Mutating a minibinder against a Halomonas acetyltransferase

The target is [ribosomal protein bS18]-alanine N-acetyltransferase from Halomonas.

Target sequence: MITELRDNDVSALEALEACALSGVSTALLREALEADTACVMGNWQENQLIGYALLARLPYDAELQAIGVRPEQRGQGVGDRLLKAVLAVAARWQSERVLLEVRESNAAAIRLYQGAGFQQDGFRRNYYPAADGGAGQESALLMSRSV

Starting binder sequence: MEELRKLFDELKRQVEDFEYAVFVSGSMSPEEGEEQFERLIEEFAQLVAAIEEASDPDDEEGKELKKEIKDFYRRFYRYFRSNFRRITGEYARR

This is the structural model for those sequences.
């Protein structure tokens, strides 16, 4: 079941991010739950939060700032359901586009976004620190989708 | 409409000065940078509202100016957020 998360969901959301490791700070998640310009959608299964997505409202557009799924729930369509839910939120906000940034090596996420109609519209060289904590950097794809 | 275009030109100059202060000279801290970014976003919104008050919806000059402002804002947002996230290490996506 997909619901909009609220202030009383903060513990469940933080517990989920601790294992999903989407890369968003706990402080950002707490701010998002209280902000009028953000929406955090959660997917619940048997009273457990198994995935979330954070959508920020911008002038003209919206930005998908995080999407996280419990490791044992990956590959079961949770990301797709969350993405559809935040696209519906963007439509209610009358956003023109949804934007996102993703590691160029994250093939699974890129396939998810492409399947939902996102297209690459930019590129940032040497943007992310190396995923393994090494000395290198990794580029980002910038993607967007019309709402 | 000429006066509103001058305000837009000044806002663009403020954005250039701001980006230099945050990303090039470093004369503005990350906290100051976030606060200034929010102020600039509000100024874009106020400028659009002023155009809408000053012109009919069918006024081609007003429509063109709003489009220029939107295009500029979208480039500014992408540039600022990508570089700011790189500097602070607080990436939104993995």
């Amino acid at each position: 079941m997909i619901t909009e998360l609220r202030d009383n969901d903060v513990s469940a959301l933080e517990a989920l991010e601790a294992c999903a490791l989407s890369g968003v700070s706990t402080a950002l998640l707490r701010e998002a739950l209280e902000a009028d310009t953000a929406c955090v959608m959660g997917n619940w299964q048997e009273n457990q939060l198994i995935g979330y997505a954070l959508l920020a409202r911008l002038p003209y557009d919206a930005e998908l700032q995080a999407i996280g799924v419990r490791p044992e729930q990956r590959g079961q369509g949770v990301g797709d359901r969350l993405l559809k839910a935040v696209l519906a939120v963007a439509a209610r906000w009358q956003s023109e586009r949804v934007l996102l940034e993703v590691r160029e090596s994250n093939a699974a996420a890129i396939r998810l976004y492409q399947g939902a109609g996102f297209q690459q519209d930019g590129f940032r060289r040497n943007y992310y620190p190396a995923a393994d904590g090494g000395a290198g950097q990794e580029s980002a794809l910038l993607m967007s989708r019309s709402v | 409409m000429e006066e509103l275009r001058k305000l837009f030109d000044e806002l663009k100059r403020q954005v250039e000065d701001f980006e230099y202060a945050v990303f090039v000279s470093g004369s503005m801290s990350p906290e100051e940078g976030e606060e200034q970014f929010e102020r600039l976003i509000e100024e874009f919104a106020q400028l659009v509202a002023a155009i809408e008050e000053a012109s009919d919806p069918d006024d081609e000059e007003g429509k063109e100016l709003k489009k220029e402002i939107k295009d500029f804002y979208r480039r500014f947002y992408r540039y600022f957020r990508s570089n700011f996230r790189r500097i602070t290490g607080e990436y939104a996506r993995r």

All structures and effects on binding described here are computed, and none has been tested by experiment.

We begin with K70I and R85N, both in the binder's third helix. K70 rests against target Y60 and forms a salt bridge with E96, while R85 pairs with target E63 and E101. The variant comes out far behind in the prediction. It has no reliable bound pose, so although losing positive charges beside acidic residues is a plausible cause, we cannot blame either mutation alone.

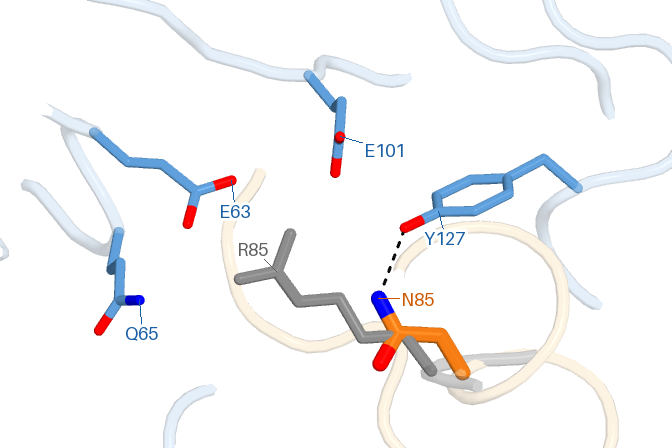
R85N near target E63, Q65, E101 and Y127, with the old side chain gray, the new one orange and target residues blue. Only one of the repeated predictions is pictured each time, with dashes for its possible hydrogen bonds; the text follows the consensus of the predictions, so the two can differ.

Next, in the same helix, come Y73M and R85K. Y73 lies against target P59 and Y60, and R85 bridges to E63 and E101. This pair is predicted to be damaging. The binder shifts, M73 retains only Y60, and K85 settles against Y127, while binder R81 takes up E63. Binder Y91 also leaves target Y127 and Y128. Either mutation could be responsible.

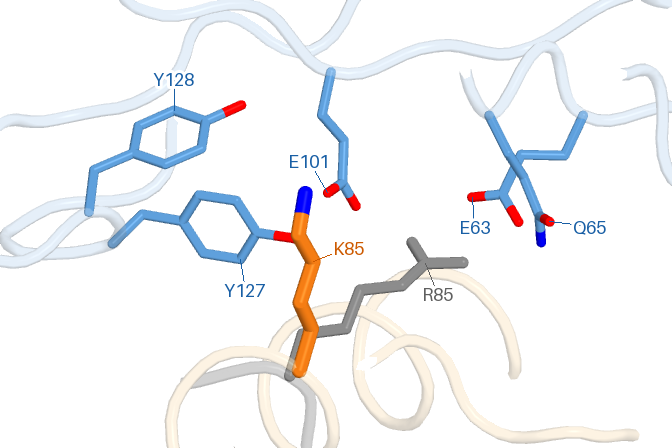
R85K with target E63, Q65, E101, Y127 and Y128.

Now take R74K with R85Y. R74, also in the third helix, pairs with target D61 and E96 beside the like-charged R97, and R85 pairs with E63 and E101. The prediction puts this variant level with the parent sequence, our best design so far, which stays unchanged. K74 preserves its salt bridges, Y85 only grazes the target, and binder R81 again reaches E63 in a shifted pose. So the R85 salt bridges seem dispensable, at least in this combination.

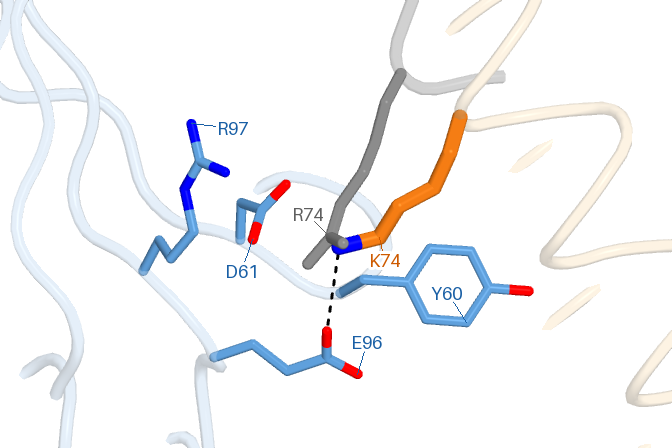
R74K with target Y60, D61, E96 and R97.

One helical turn along, we have R78M. The arginine lies across target L99 and L142 and forms a salt bridge with D121. Methionine comes out behind in the prediction. It makes broad contact with the target's strands, including those leucines, but the D121 pairing disappears and the pose moves. Nonpolar contact apparently cannot replace the charged tip.

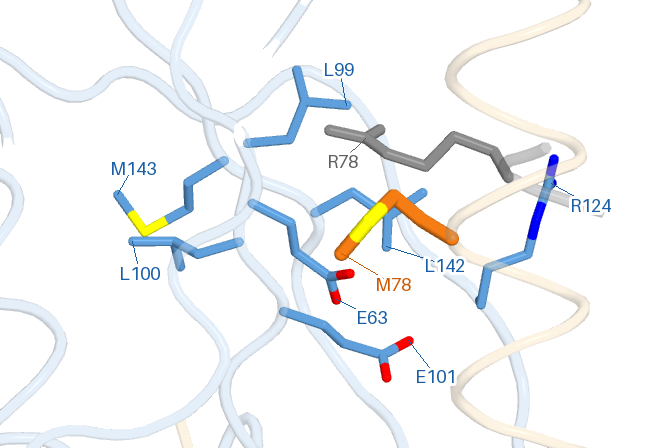
R78M with target E63, L99, E101, R124 and L142.

Y79F removes the hydroxyl from the neighboring tyrosine, which only brushes target R124. The mutation is predicted to be damaging. Phenylalanine brushes R124 just as lightly, and the contacts offer no explanation.

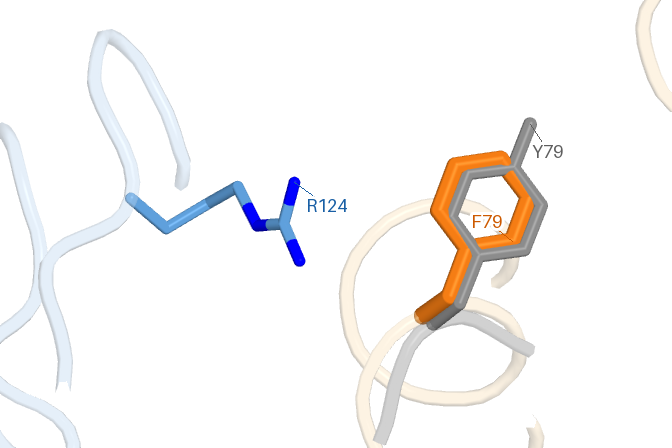
Y79F beside target R124.

N83E changes a third-helix residue with no consistent target contact. It is predicted to be tolerated, and the parent sequence is retained. Glutamate forms a salt bridge with target R124, perhaps too exposed to water to add much.

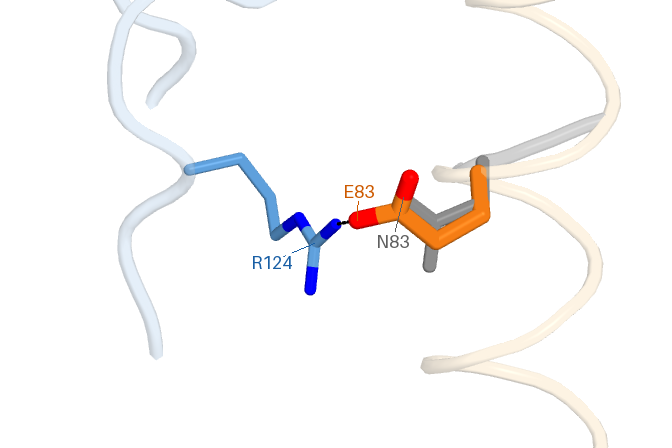
N83E beside target R124.

Consider R78K together with R81W. R78 engages target L99, L142 and D121, while R81, a turn away, grazes Y127. Here the predicted damage is severe, and no dependable pose emerges. Lysine may be a poor substitute for the arginine, or tryptophan may be too bulky; this variant cannot separate the two.

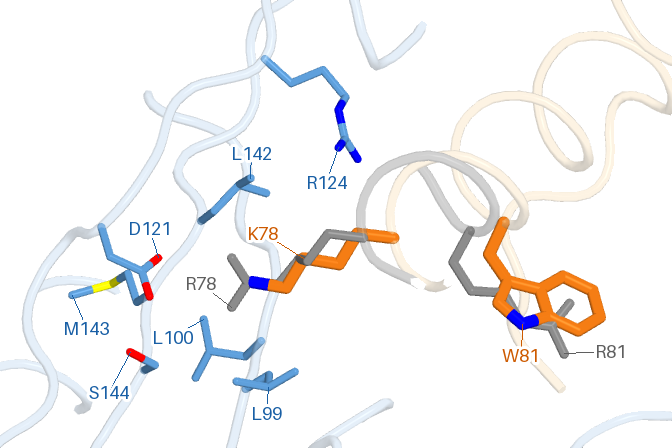
R78K and R81W near target L99, D121, R124 and L142.

We turn to A45V, in the second helix, and R94K, at the end of the binder's tail. A45 has no steady partner, and R94 touches target S22. The variant comes out ahead in the prediction and becomes the parent sequence. V45 reaches target P59, the K94 backbone hydrogen-bonds to N106, and binder Y73 gains a hydrogen bond to the P59 backbone. Valine suits the nonpolar proline ring, though the credit belongs to the pair.

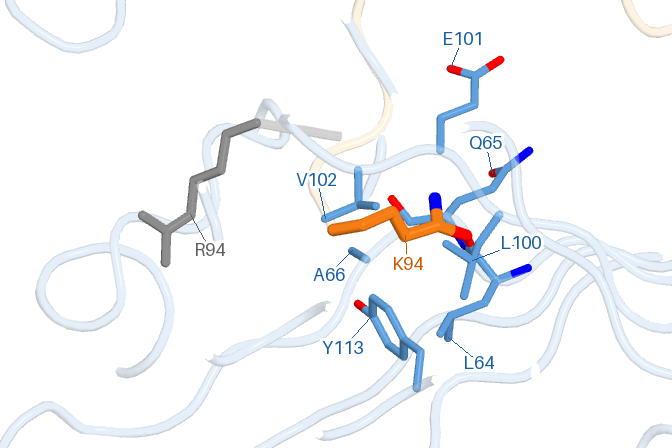
R94K, with the old binder overlaid on the new pose, near target L64, Q65, E101 and Y113.

K94F then replaces that lysine, whose backbone bonds to target N106. The prediction is essentially unchanged, so K94 stays. Phenylalanine hardly meets Q65, and binder R86 and Y91 lose target Y127, suggesting some freedom in how the tail lies.

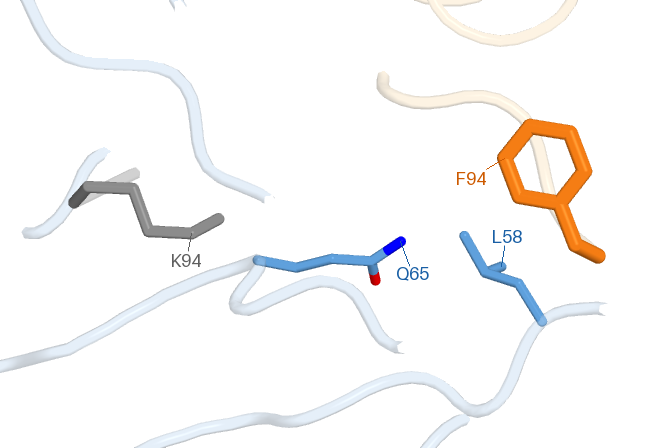
K94F, with the old binder overlaid on the new pose, near target L58 and Q65.

Back in the third helix is S82D. The serine hydrogen-bonds to target E101 and sits against R124 and Y127. Aspartate falls behind in the prediction. It gains a salt bridge with R124, but the binder shifts and its R85 loses E63 and E101. A negative charge so close to E101 is probably unwelcome.

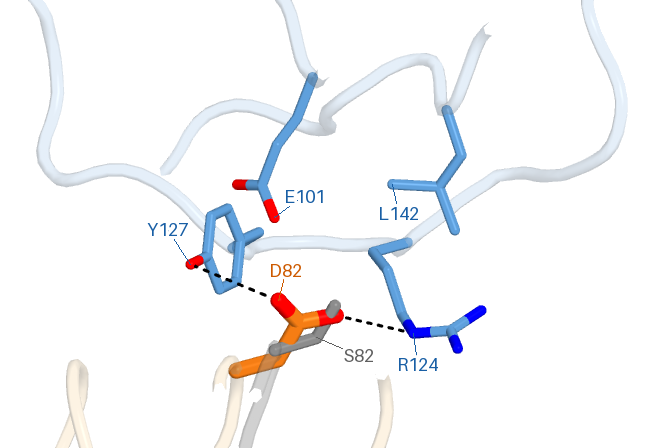
S82D with target E101, R124, Y127 and L142.

With R74H, we revisit the arginine that pairs with target D61 and E96. This variant is predicted to be strongly damaging. Histidine hydrogen-bonds to R97 and touches L99, but the salt bridges vanish, as does the bond from binder S82 to target E101. Since lysine kept those bridges in a tolerated variant, the position likely needs a long, positive side chain.

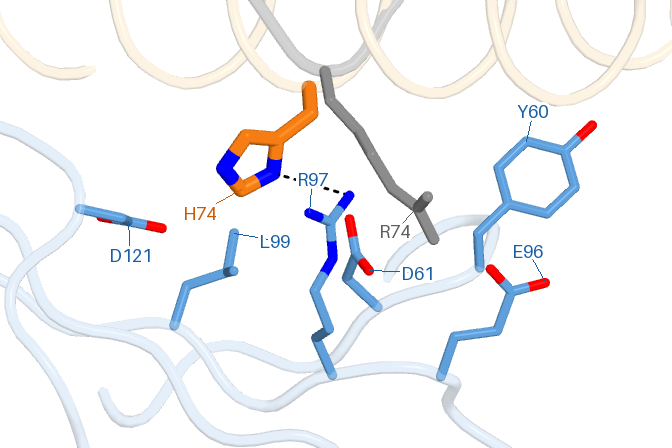
R74H with target Y60, D61, E96, R97 and L99.

R93N shortens a tail residue that, in the current parent sequence, touches target S22 and G23 and bonds backbone to backbone with Q65. It is predicted to be advantageous, and we carry it forward. N93 keeps the Q65 bond, hydrogen-bonds to Y113 and the E101 backbone, and reaches Y128 through its own backbone. Binder E90 and K94 also gain bonds to target S25 and S22. A compact amide seems to fit this polar site and help seat the tail.

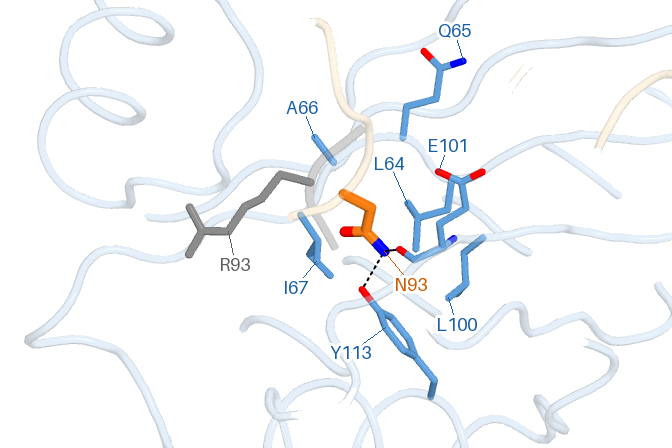
R93N with target L64, Q65, A66, E101 and Y113.

Nearby, Y91F alters a tail residue that nestles against target Y127, Y128 and P129 and hydrogen-bonds to the Y127 backbone. The prediction shows a tie, and we keep tyrosine. Phenylalanine loses the hydrogen bond but preserves the ring contacts, so the hydroxyl appears optional.

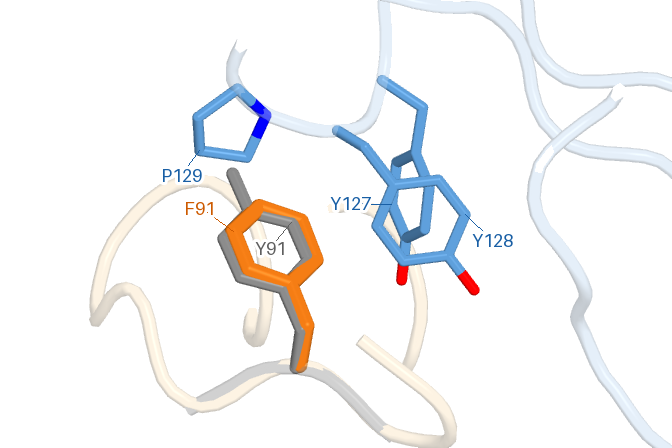
Y91F with target Y127, Y128 and P129.

R78F returns to the arginine spanning target L99, L142 and D121, which now also bonds to the M143 backbone. The variant comes out behind in the prediction. Of those partners, phenylalanine keeps only L99. As with methionine, the likely cost is the loss of arginine's polar end.

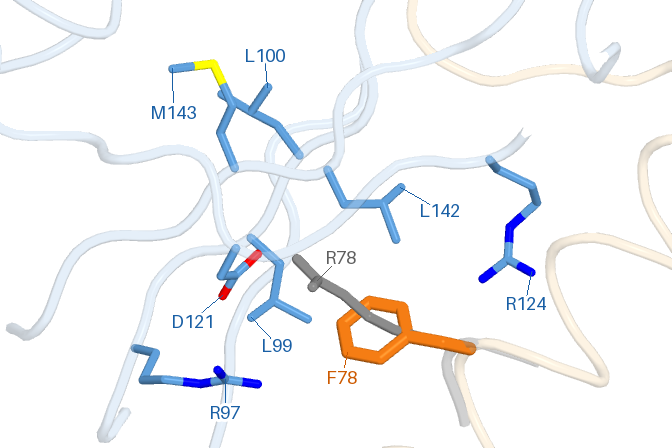
R78F with target L99, D121, L142 and M143.

Q14E lies in the first helix, where glutamine makes no lasting target contact. It is predicted to be neutral and is not adopted. Glutamate finds no partner either, as we might expect away from the interface.

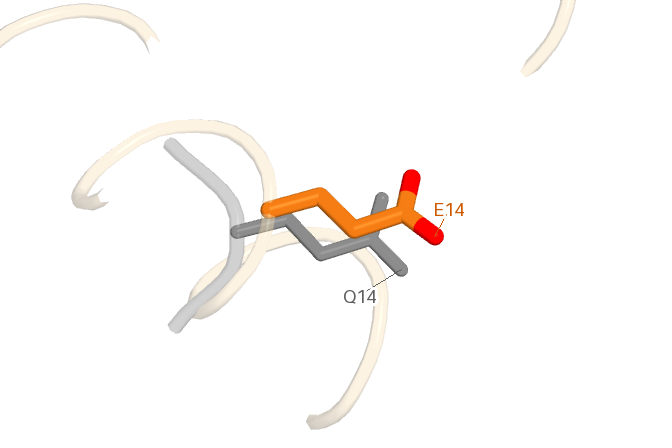
Q14E, with no target residue near enough to draw.

In the second helix, I41T changes a residue resting on target P59. Threonine comes out ahead in the prediction and joins the parent sequence. It still touches P59. Binder R74 gains target L99 but loses E96, Y77 settles against E63, and Y73 gives up Y60 and its bond to the P59 backbone. A smaller side chain may let the helices adjust, but these exchanges do not clearly explain the gain.

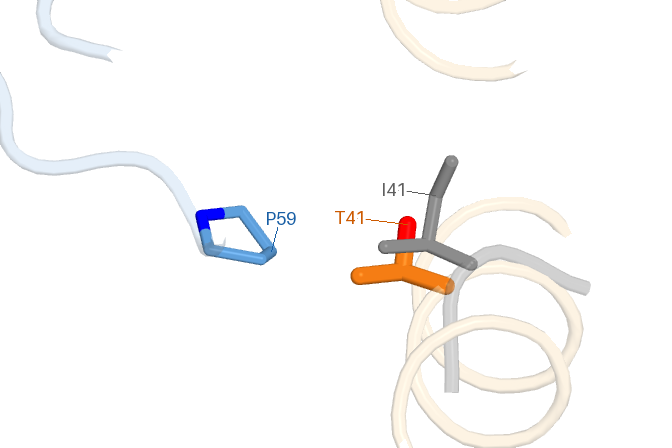
I41T beside target P59.

R81K swaps a third-helix arginine that only skims target Y127. The mutation is predicted to be tolerated, with no gain, so arginine remains. Lysine skims Y127 too, suggesting a minor role in this pose.

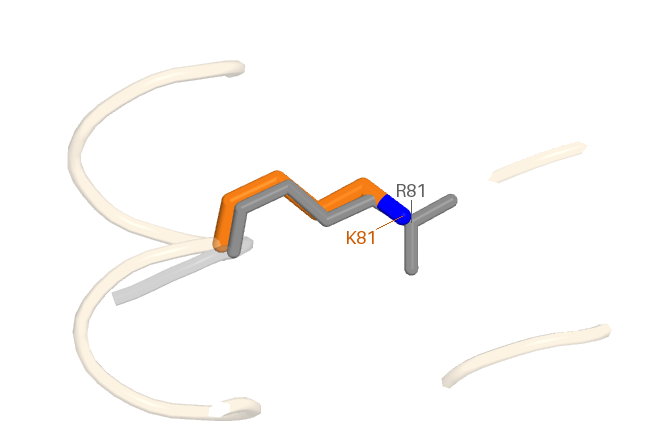
R81K, with no target residue near enough to draw.

The best design therefore carries I41T, A45V, R93N and R94K. It comes out far ahead of the start in the prediction, with a confidently modeled interface.

Final binder sequence: MEELRKLFDELKRQVEDFEYAVFVSGSMSPEEGEEQFERLTEEFVQLVAAIEEASDPDDEEGKELKKEIKDFYRRFYRYFRSNFRRITGEYANK

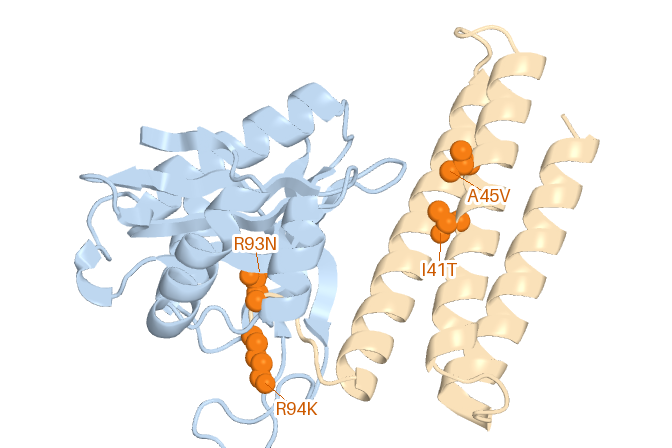
The final complex, with the target pale blue, the binder pale orange and side chains that differ from the start as orange spheres.

So what does this target want? The predictions favor a helix that offers long, positive side chains to its acidic residues: arginine or lysine at binder position 74 for target D61, and arginine at 78 to cross L99 and L142 and reach D121. Small, neutral S82 suits target E101. Binder K70 and R85 add salt bridges, though neither is tested alone and R85 appears replaceable. Around target L58, P59 and Y60, the favored design places binder T41, V45 and V48 alongside the rings of Y73 and Y77.

In the tail, the predictions favor an aromatic ring at 91 against target Y127 to P129, and asparagine at 93 to hydrogen-bond with the target's strands, while 94 is more forgiving. They argue against histidine at 74, nonpolar replacements at 78, aspartate at 82 and, for reasons unclear, phenylalanine at 79. They also caution us that a new contact, even a salt bridge, need not improve the design.